# Fitting a nanobody to a SnoaL-like polyketide cyclase

The surface this nanobody covers belongs to a SnoaL-like polyketide cyclase from Actinomycetota. Formed mostly by loops and helices, it mixes aromatic and aliphatic patches with charged side chains. All structures and binding effects described here come from computation, and none has been measured.

Target sequence: MHTNQELKKIAQDFFDQIWNQGDESAIDRFIAEDAAGNDPQFGIGRESFREQWKGWRIAFPDVNFAVQELIADSETSTVVTRWILTGTHSGEFWGAAATGNKIQVDGVSIDRIHNGMVVSGFDAWDSVVLRRQIGLLPAV

Starting nanobody: EVQLVESGGGLVQPGRSLTLSCAASGFTFSIYDMGWYRQAPGKQRELVAAIVRGEPYYADSVKGRFTISRDNAKNSIYLQMNSLRPEDTALYYCAATSPWHVKAYWGQGTQVTVSS

Folding the sequences together gives this model.
Amino acid sequence: MHTNQELKKIAQDFFDQIWNQGDESAIDRFIAEDAAGNDPQFGIGRESFREQWKGWRIAFPDVNFAVQELIADSETSTVVTRWILTGTHSGEFWGAAATGNKIQVDGVSIDRIHNGMVVSGFDAWDSVVLRRQIGLLPAV
Amino acid sequence: EVQLVESGGGLVQPGRSLTLSCAASGFTFSIYDMGWYRQAPGKQRELVAAIVRGEPYYADSVKGRFTISRDNAKNSIYLQMNSLRPEDTALYYCAATSPWHVKAYWGQGTQVTVSS
Repeated sequence: MHTNQELKKIAQDFFDQIWNQGDESAIDRFIAEDAAGNDPQFGIGRESFREQWKGWRIAFPDVNFAVQELIADSETSTVVTRWILTGTHSGEFWGAAATGNKIQVDGVSIDRIHNGMVVSGFDAWDSVVLRRQIGLLPAV
Repeated sequence: EVQLVESGGGLVQPGRSLTLSCAASGFTFSIYDMGWYRQAPGKQRELVAAIVRGEPYYADSVKGRFTISRDNAKNSIYLQMNSLRPEDTALYYCAATSPWHVKAYWGQGTQVTVSS
């Protein structure tokens, strides 16, 4: 069982170590082996997360999640993280060749944590915003 | 195995119409965003039309002439191309993406040639 402050620290450390620092070994520490995600056909488990993480790191080597807000609930072992994702489009992503464009995407993650690891997660963000920023949809 | 198979391309005169089809298999079709892209010789691949989270989007060059549609029961998307112009000549690709996966799935393409 985790306190609210422990949950917030786990979430902050997840984003800092895995994403902001690019530490692949942190995936083994923070993601449960059979963790569930938004895409149960293709996103189930730690190794699927690692594969997608590698793709993100190649396309956006400077990827950064700036944590804006953390809300934790110890009764459900849940943490909500509001973040701003930034980076530079420097490699192929969703079939789009590198554009050099800066990206900025607001989003929310809802993560359930057990024994210091994320066991399920839900990410909400507007993929249309990113698609426009990397040239896959028209600018508006 | 994921497969996207385009069909319906061909040689047509300017001002005529074509309908492209893309049949998908090997993934849960209803949760993927789908689109049509094209590549003319010597040019980069460009958006034609896409359905993202159920909403259609169009390149300015085709707006008003082309209509994208989606039939989840048939695992298919379509592109109705009206008032075709020589500038529409390209290899047309069907694509599938999701926000959880960094790689797009692409078909092999169907050729559209508009010649006077």

Residues are numbered sequentially along each chain, without an antibody numbering scheme. Substitutions are always in the binder, and each variant is built from and compared with the working design, the best one so far.

## CDR3 beside target Trp94

The first variant combines p.Thr97Asp and p.Ala104Ser in CDR3. Both original residues rest against target Trp94, and Thr97 also hydrogen-bonds to target Arg131. The predicted verdict is strongly destabilizing for binding. No reliable pose emerges, so one can only infer that the more polar replacements suit the indole ring poorly.

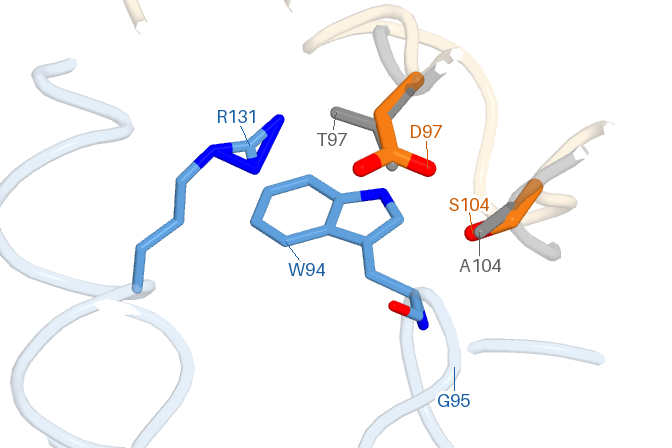
The sites of p.Thr97Asp and p.Ala104Ser near target Trp94 and Arg131, with old side chains gray, new ones orange and target residues blue. Dashes in these pictures mark polar contacts in a single prediction; only those that persist from model to model count as bonds in the text.

Next, p.Thr97Asp is paired with p.Trp100Phe, which replaces a CDR3 ring lying against target Asn38 and Asp39. Introduce these and you get a decline in predicted binding. Again the pose is uncertain. Suspicion falls on the shared aspartate, despite the target arginine nearby, but it is not tested alone.

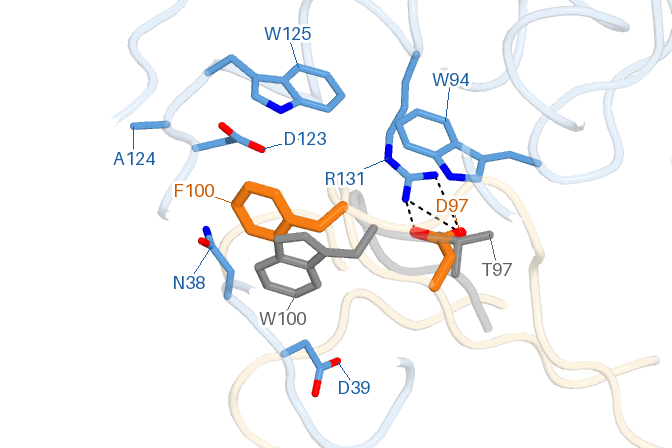
The sites of p.Trp100Phe and p.Thr97Asp among target Asn38, Asp39, Trp94 and Arg131.

## Around the target's Arg131 helix

In CDR2, Tyr57 leans on target Val128 and Leu137. Here p.Tyr57Trp accompanies p.Thr97Ile, at the threonine that bonds to target Arg131. The calculation flags a large affinity loss and cannot place the binder with confidence. Isoleucine keeps threonine's branching but lacks its hydroxyl, which may matter, as may the bulkier tryptophan.

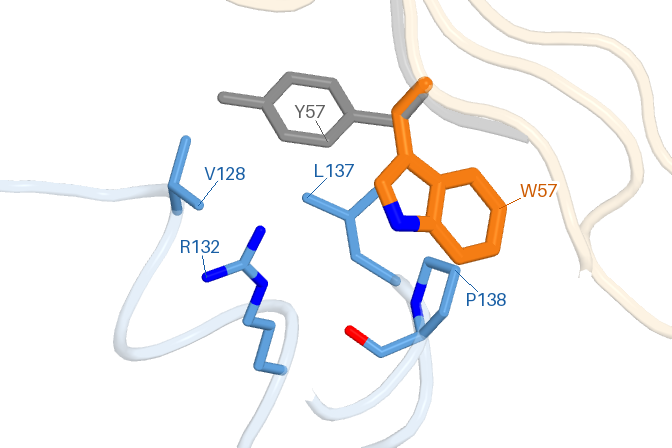
The p.Tyr57Trp substitution, laid onto the earlier design's pose, beside target Val128, Arg132, Leu137 and Pro138.

The pair p.Asp33Pro and p.Ala50Gly alters a CDR1 aspartate salt-bridged to target Arg131 and a CDR2 alanine that grazes target Leu137. The modelled verdict is destabilizing for binding. Pro33 merely rests against the arginine, and Gly50 makes no lasting contact. New contacts form elsewhere, but binder Leu47 leaves target Leu137 and Pro138, and binder Val52 leaves target Val128. Lost charge pairing and packing probably outweigh the gains.

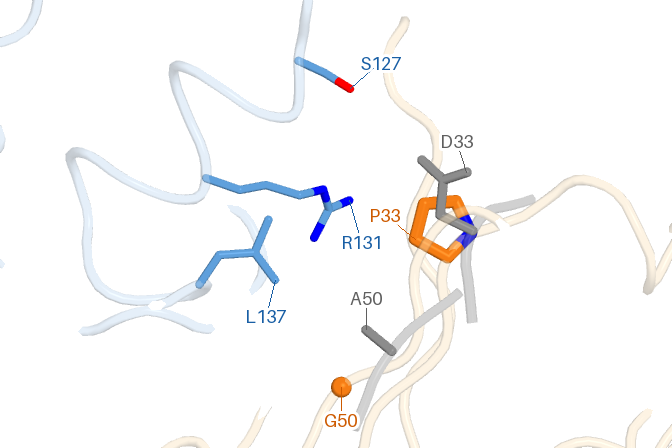
The sites of p.Asp33Pro and p.Ala50Gly near target Ser127, Arg131 and Leu137.

## The CDR3 tip and the CDR2 flank

Still on the starting sequence, p.Trp100Phe is combined with p.His101Arg. Trp100 touches target Asn38 and Asp39, while His101 touches target Phe42 and makes a backbone hydrogen bond to target Trp94. Make both changes and predicted binding improves. Those contacts persist, and Arg101 also reaches target Gln52. Its length may help, though neither substitution is isolated. Both enter the working design.

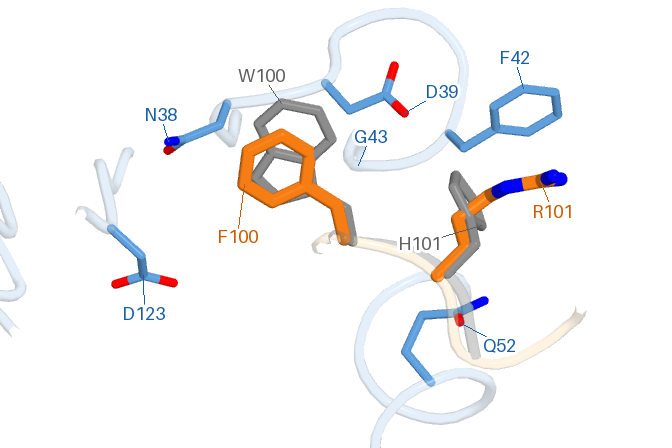
The sites of p.His101Arg and p.Trp100Phe beside target Asn38, Asp39, Phe42 and Gln52.

The next variant carries p.Tyr57Trp, p.Arg101Tyr and p.Val102Trp. Tyr57 covers target Val128 and Leu137, Arg101 meets target Phe42 and Gln52, and Val102 nestles against target Gly55, Trp56 and Phe93. The prediction is an affinity loss. Trp57 touches more surface and Tyr101 hydrogen-bonds to target Glu51, but Trp102 loses target Trp56 and the backbone bond to target Gln52. The valine's niche may be too tight for an indole.

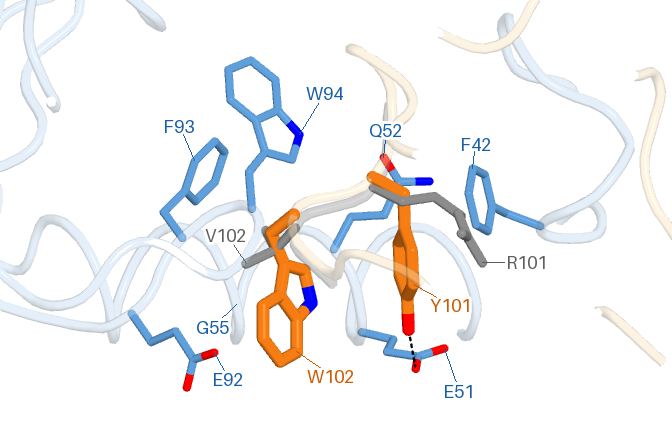
The sites of p.Val102Trp and p.Arg101Tyr among target Phe42, Glu51, Gly55 and Phe93.

Now come p.Thr28Ile, p.Val52Ile and p.Tyr57Arg. In CDR1, Thr28 hydrogen-bonds to target Gln41; in CDR2, Val52 and Tyr57 share target Val128 and Leu137. The computed verdict is strongly destabilizing for binding. Ile28 only brushes target Pro40, Ile52 loses target Val128, and Arg57 gives up target Leu137 while approaching target Arg132. Repulsion between the arginines and thinner hydrophobic packing are plausible causes.

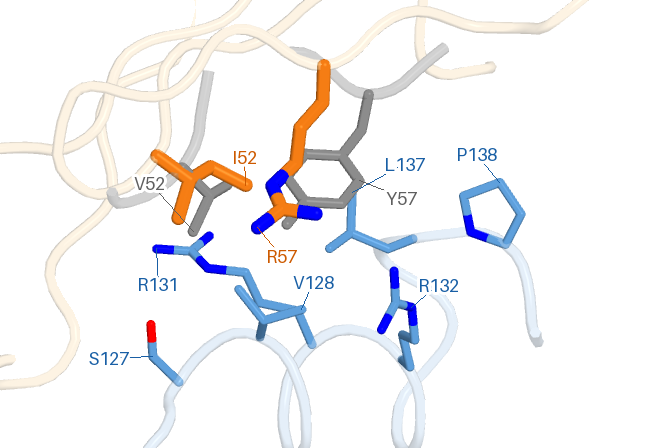
The sites of p.Val52Ile and p.Tyr57Arg near target Val128, Arg131, Arg132 and Leu137.

## Along the target's Asp39 and Trp125 loops

The substitutions p.Tyr32Ile and p.Arg53Asn replace a CDR1 tyrosine that bonds to target Asp39 and touches target Phe42, and a CDR2 arginine salt-bridged to target Asp126. Introduce them and modelled binding improves. Yet Ile32 has no steady partner, Asn53 only skims target Asp126 through Val128, and binder Asp33 stops packing against target Arg131. The contacts do not explain this gain. Both substitutions are carried forward.

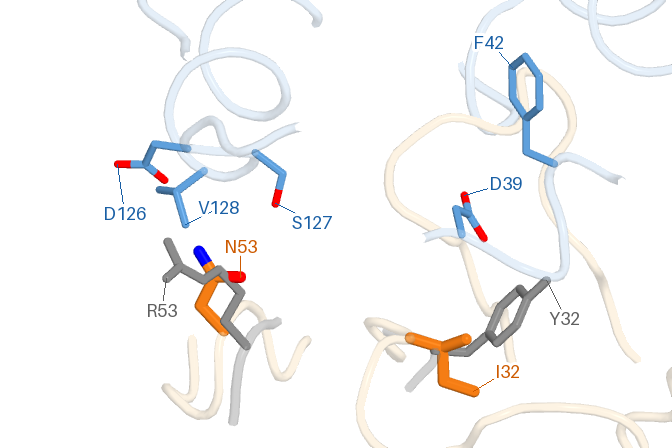
The sites of p.Arg53Asn and p.Tyr32Ile with target Asp39, Phe42 and Asp126.

In CDR3, p.Ser98His is tried with the reversion p.Arg101His. Ser98 hydrogen-bonds to target Asp39 and, through the backbone, to target Trp94; Arg101 now touches target Gln41 and Gln52. The calculation points to an affinity loss. His98 keeps the Asp39 bond but drops the one to Trp94, while His101 trades target Gln41 for Phe42. The missing backbone bond or the removal of arginine could be responsible.

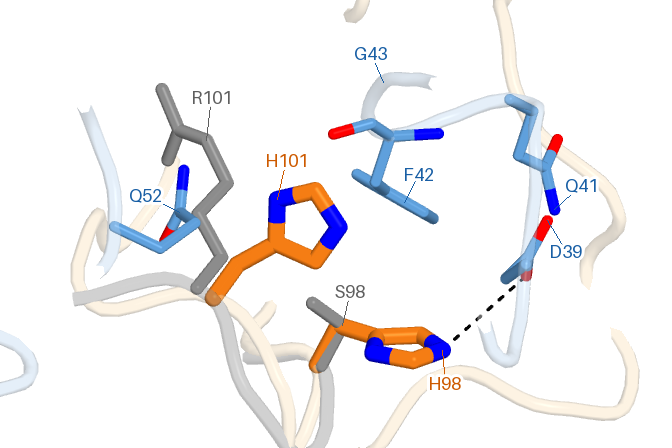
The sites of p.Arg101His and p.Ser98His beside target Asp39, Gln41, Phe42 and Gln52.

Another variant joins p.Thr28Ile, p.Ser98His and p.Pro99Gln. At this stage Thr28 lightly touches target Pro40 and Gln41, while Ser98 and Pro99 both contact target Asp39. The predicted verdict is strongly stabilizing for binding, and all three join the working design.

Ile28 settles against target Pro40 and Gln41, His98 retains the backbone bond to target Trp94, and Gln99 hydrogen-bonds to the backbone of target Trp125. Binder Arg101 gains a salt bridge to target Asp39, and binder Val2 meets target Phe42. Removing proline may let CDR3 seat differently. Since the other two substitutions also appear in losing variants, their value probably depends on context.

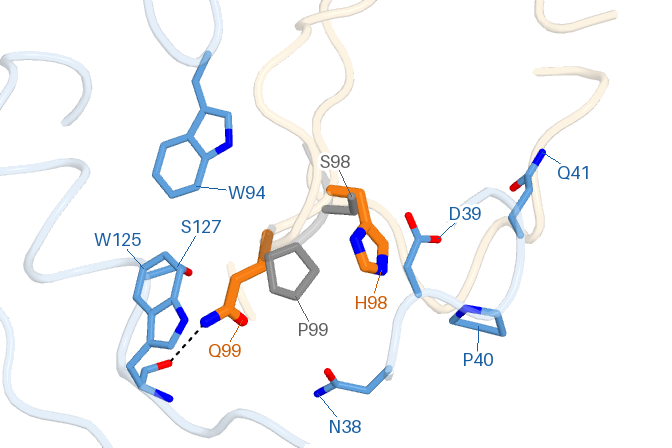
The sites of p.Ser98His and p.Pro99Gln among target Asp39, Trp94, Trp125 and Ser127.

The set p.His98Met, p.Phe100Thr and p.Ala104Leu follows. His98 lies against target Asp39, Phe100 now against target Asn38, Asp123 and Trp125, and Ala104 against target Trp94. Make these changes and predicted binding falls steeply. With no dependable pose to inspect, lost aromatic packing and crowding by leucine remain conjectures.

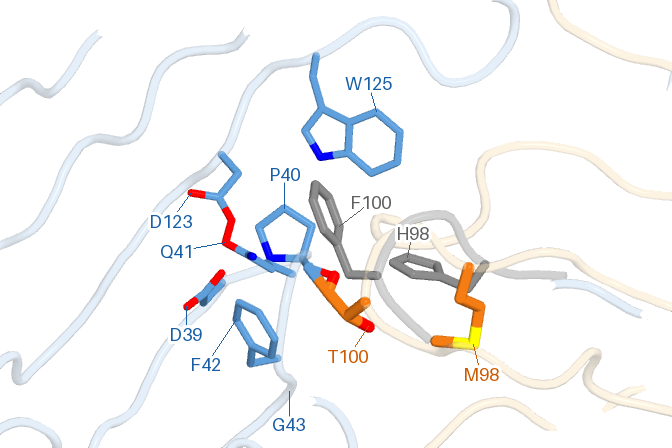
The sites of p.Phe100Thr and p.His98Met near target Asp39, Asp123 and Trp125.

## The niche around target Phe93 and Trp94

With p.Tyr57Ile and p.Val102Tyr, a ring is removed beside target Val128 and Leu137, and another added where valine meets target Gly55, Trp56 and Phe93. The model flags a large affinity loss. Ile57 holds only target Leu137, and Tyr102 keeps its backbone bonds but loses target Trp56. Each replacement may be a poorer match in shape.

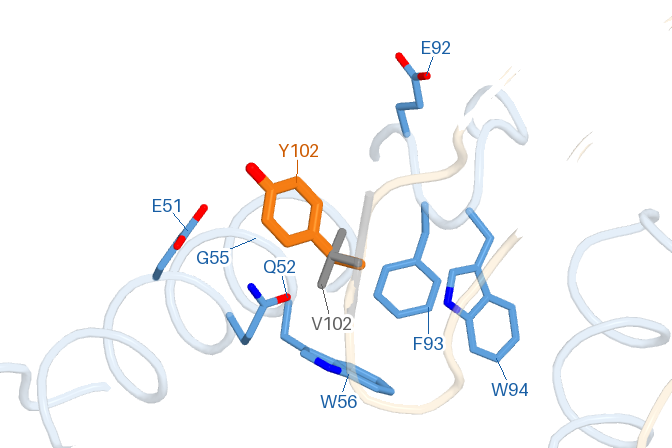
The site of p.Val102Tyr among target Gln52, Gly55, Trp56, Phe93 and Trp94.

Consider p.Arg101Lys, p.Val102Ile and p.Tyr105His in CDR3. Arg101 by now forms salt bridges with target Asp39 and Glu51 and a hydrogen bond with target Ser48. Val102 occupies its niche, and Tyr105 grazes target Phe42. The computed verdict is strongly destabilizing for binding. Lys101 loses both bridges and the serine bond, Ile102 preserves valine's contacts, His105 makes no stable contact, and CDR1 loses backbone bonds to target Gln41. Positive charge alone seems unable to replace arginine's branched hydrogen-bonding group.

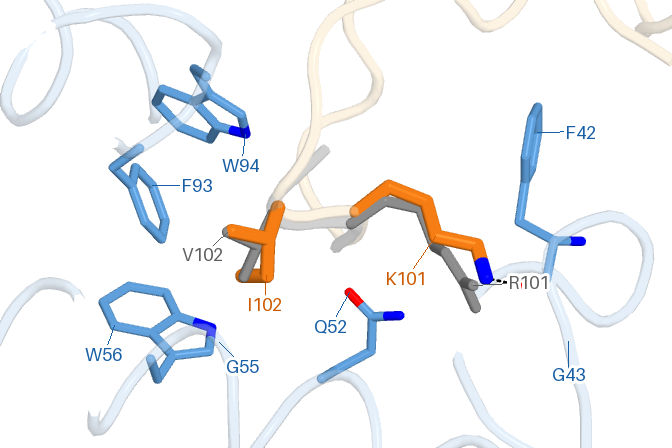
The sites of p.Val102Ile and p.Arg101Lys with target Phe42, Gln52, Trp56 and Phe93.

The pair p.Thr97Asn and p.Ala104Tyr revisits two residues resting on target Trp94. Introduce them and you get a sharp decline in expected binding. Both still touch that tryptophan, and Asn97 bonds to target Arg131, but binder His98 and Val102 lose their backbone bonds to target Trp94. The larger side chains may push the loop out of alignment.

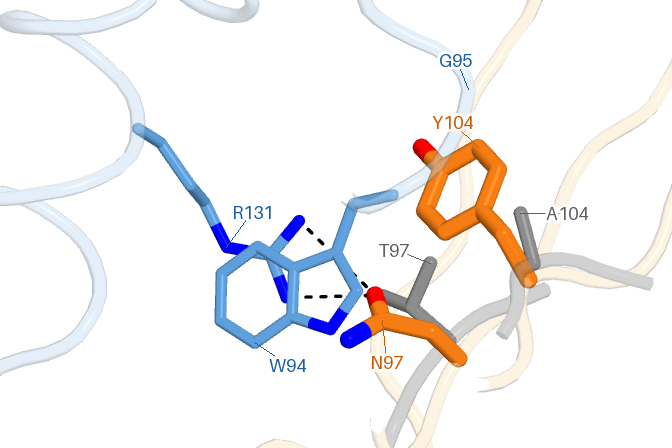
The sites of p.Thr97Asn and p.Ala104Tyr beside target Trp94, Gly95 and Arg131.

## Target Pro40 and Asp123

The reversion p.Ile28Thr comes with p.Phe100Lys. Ile28 lies on target Pro40 and Gln41, and Phe100 on target Asn38, Asp123 and Trp125. The prediction signals an affinity loss. Thr28 hydrogen-bonds to target Gln41 and Lys100 forms a salt bridge with target Asp123, but the packing at both positions disappears. Polar contacts, which must compete with water, apparently fail to repay it.

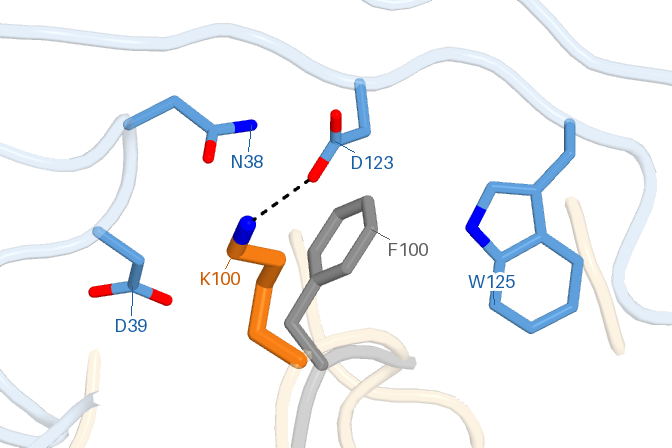
The site of p.Phe100Lys near target Asn38, Asp39, Asp123 and Trp125.

## The interface as a whole

The best design overall carries p.Thr28Ile, p.Tyr32Ile, p.Arg53Asn, p.Ser98His, p.Pro99Gln, p.Trp100Phe and p.His101Arg, and is predicted to bind far better than the starting nanobody.

Final sequence: EVQLVESGGGLVQPGRSLTLSCAASGFIFSIIDMGWYRQAPGKQRELVAAIVNGEPYYADSVKGRFTISRDNAKNSIYLQMNSLRPEDTALYYCAATHQFRVKAYWGQGTQVTVSS

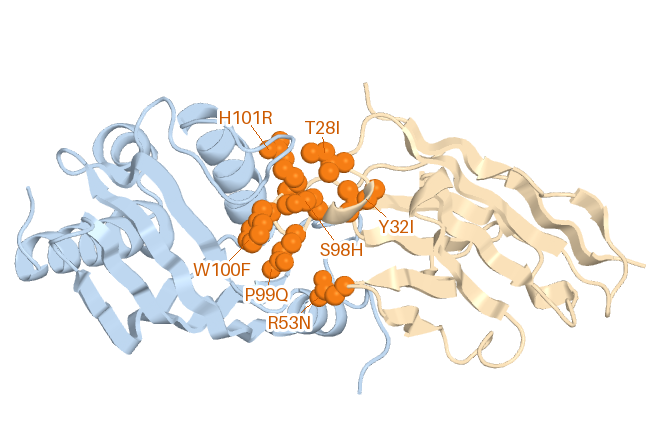
The final complex, with the target pale blue, the binder pale orange and side chains that differ from the start as orange spheres.

The predictions favor a CDR3 whose backbone bonds to target Trp94 at binder positions 98, 101 and 102. Along that loop they favor histidine at 98 together with glutamine at 99, a phenyl ring at 100 against target Trp125, and arginine at 101 between target Asp39 and Glu51. Compact residues suit the remaining CDR3 contacts: Thr97, Val102 and Ala104. On the flanks, they favor hydrophobic packing by binder Ile28 on target Pro40, and by binder Leu47, Val52 and Tyr57 around target Leu137.

Because the substitutions come in groups, these preferences are inferences. They argue against aspartate at binder position 97, bulky residues at 102 or 104, a positive charge at 57 beside target Arg132, and trading aromatic packing at 100 for a salt bridge.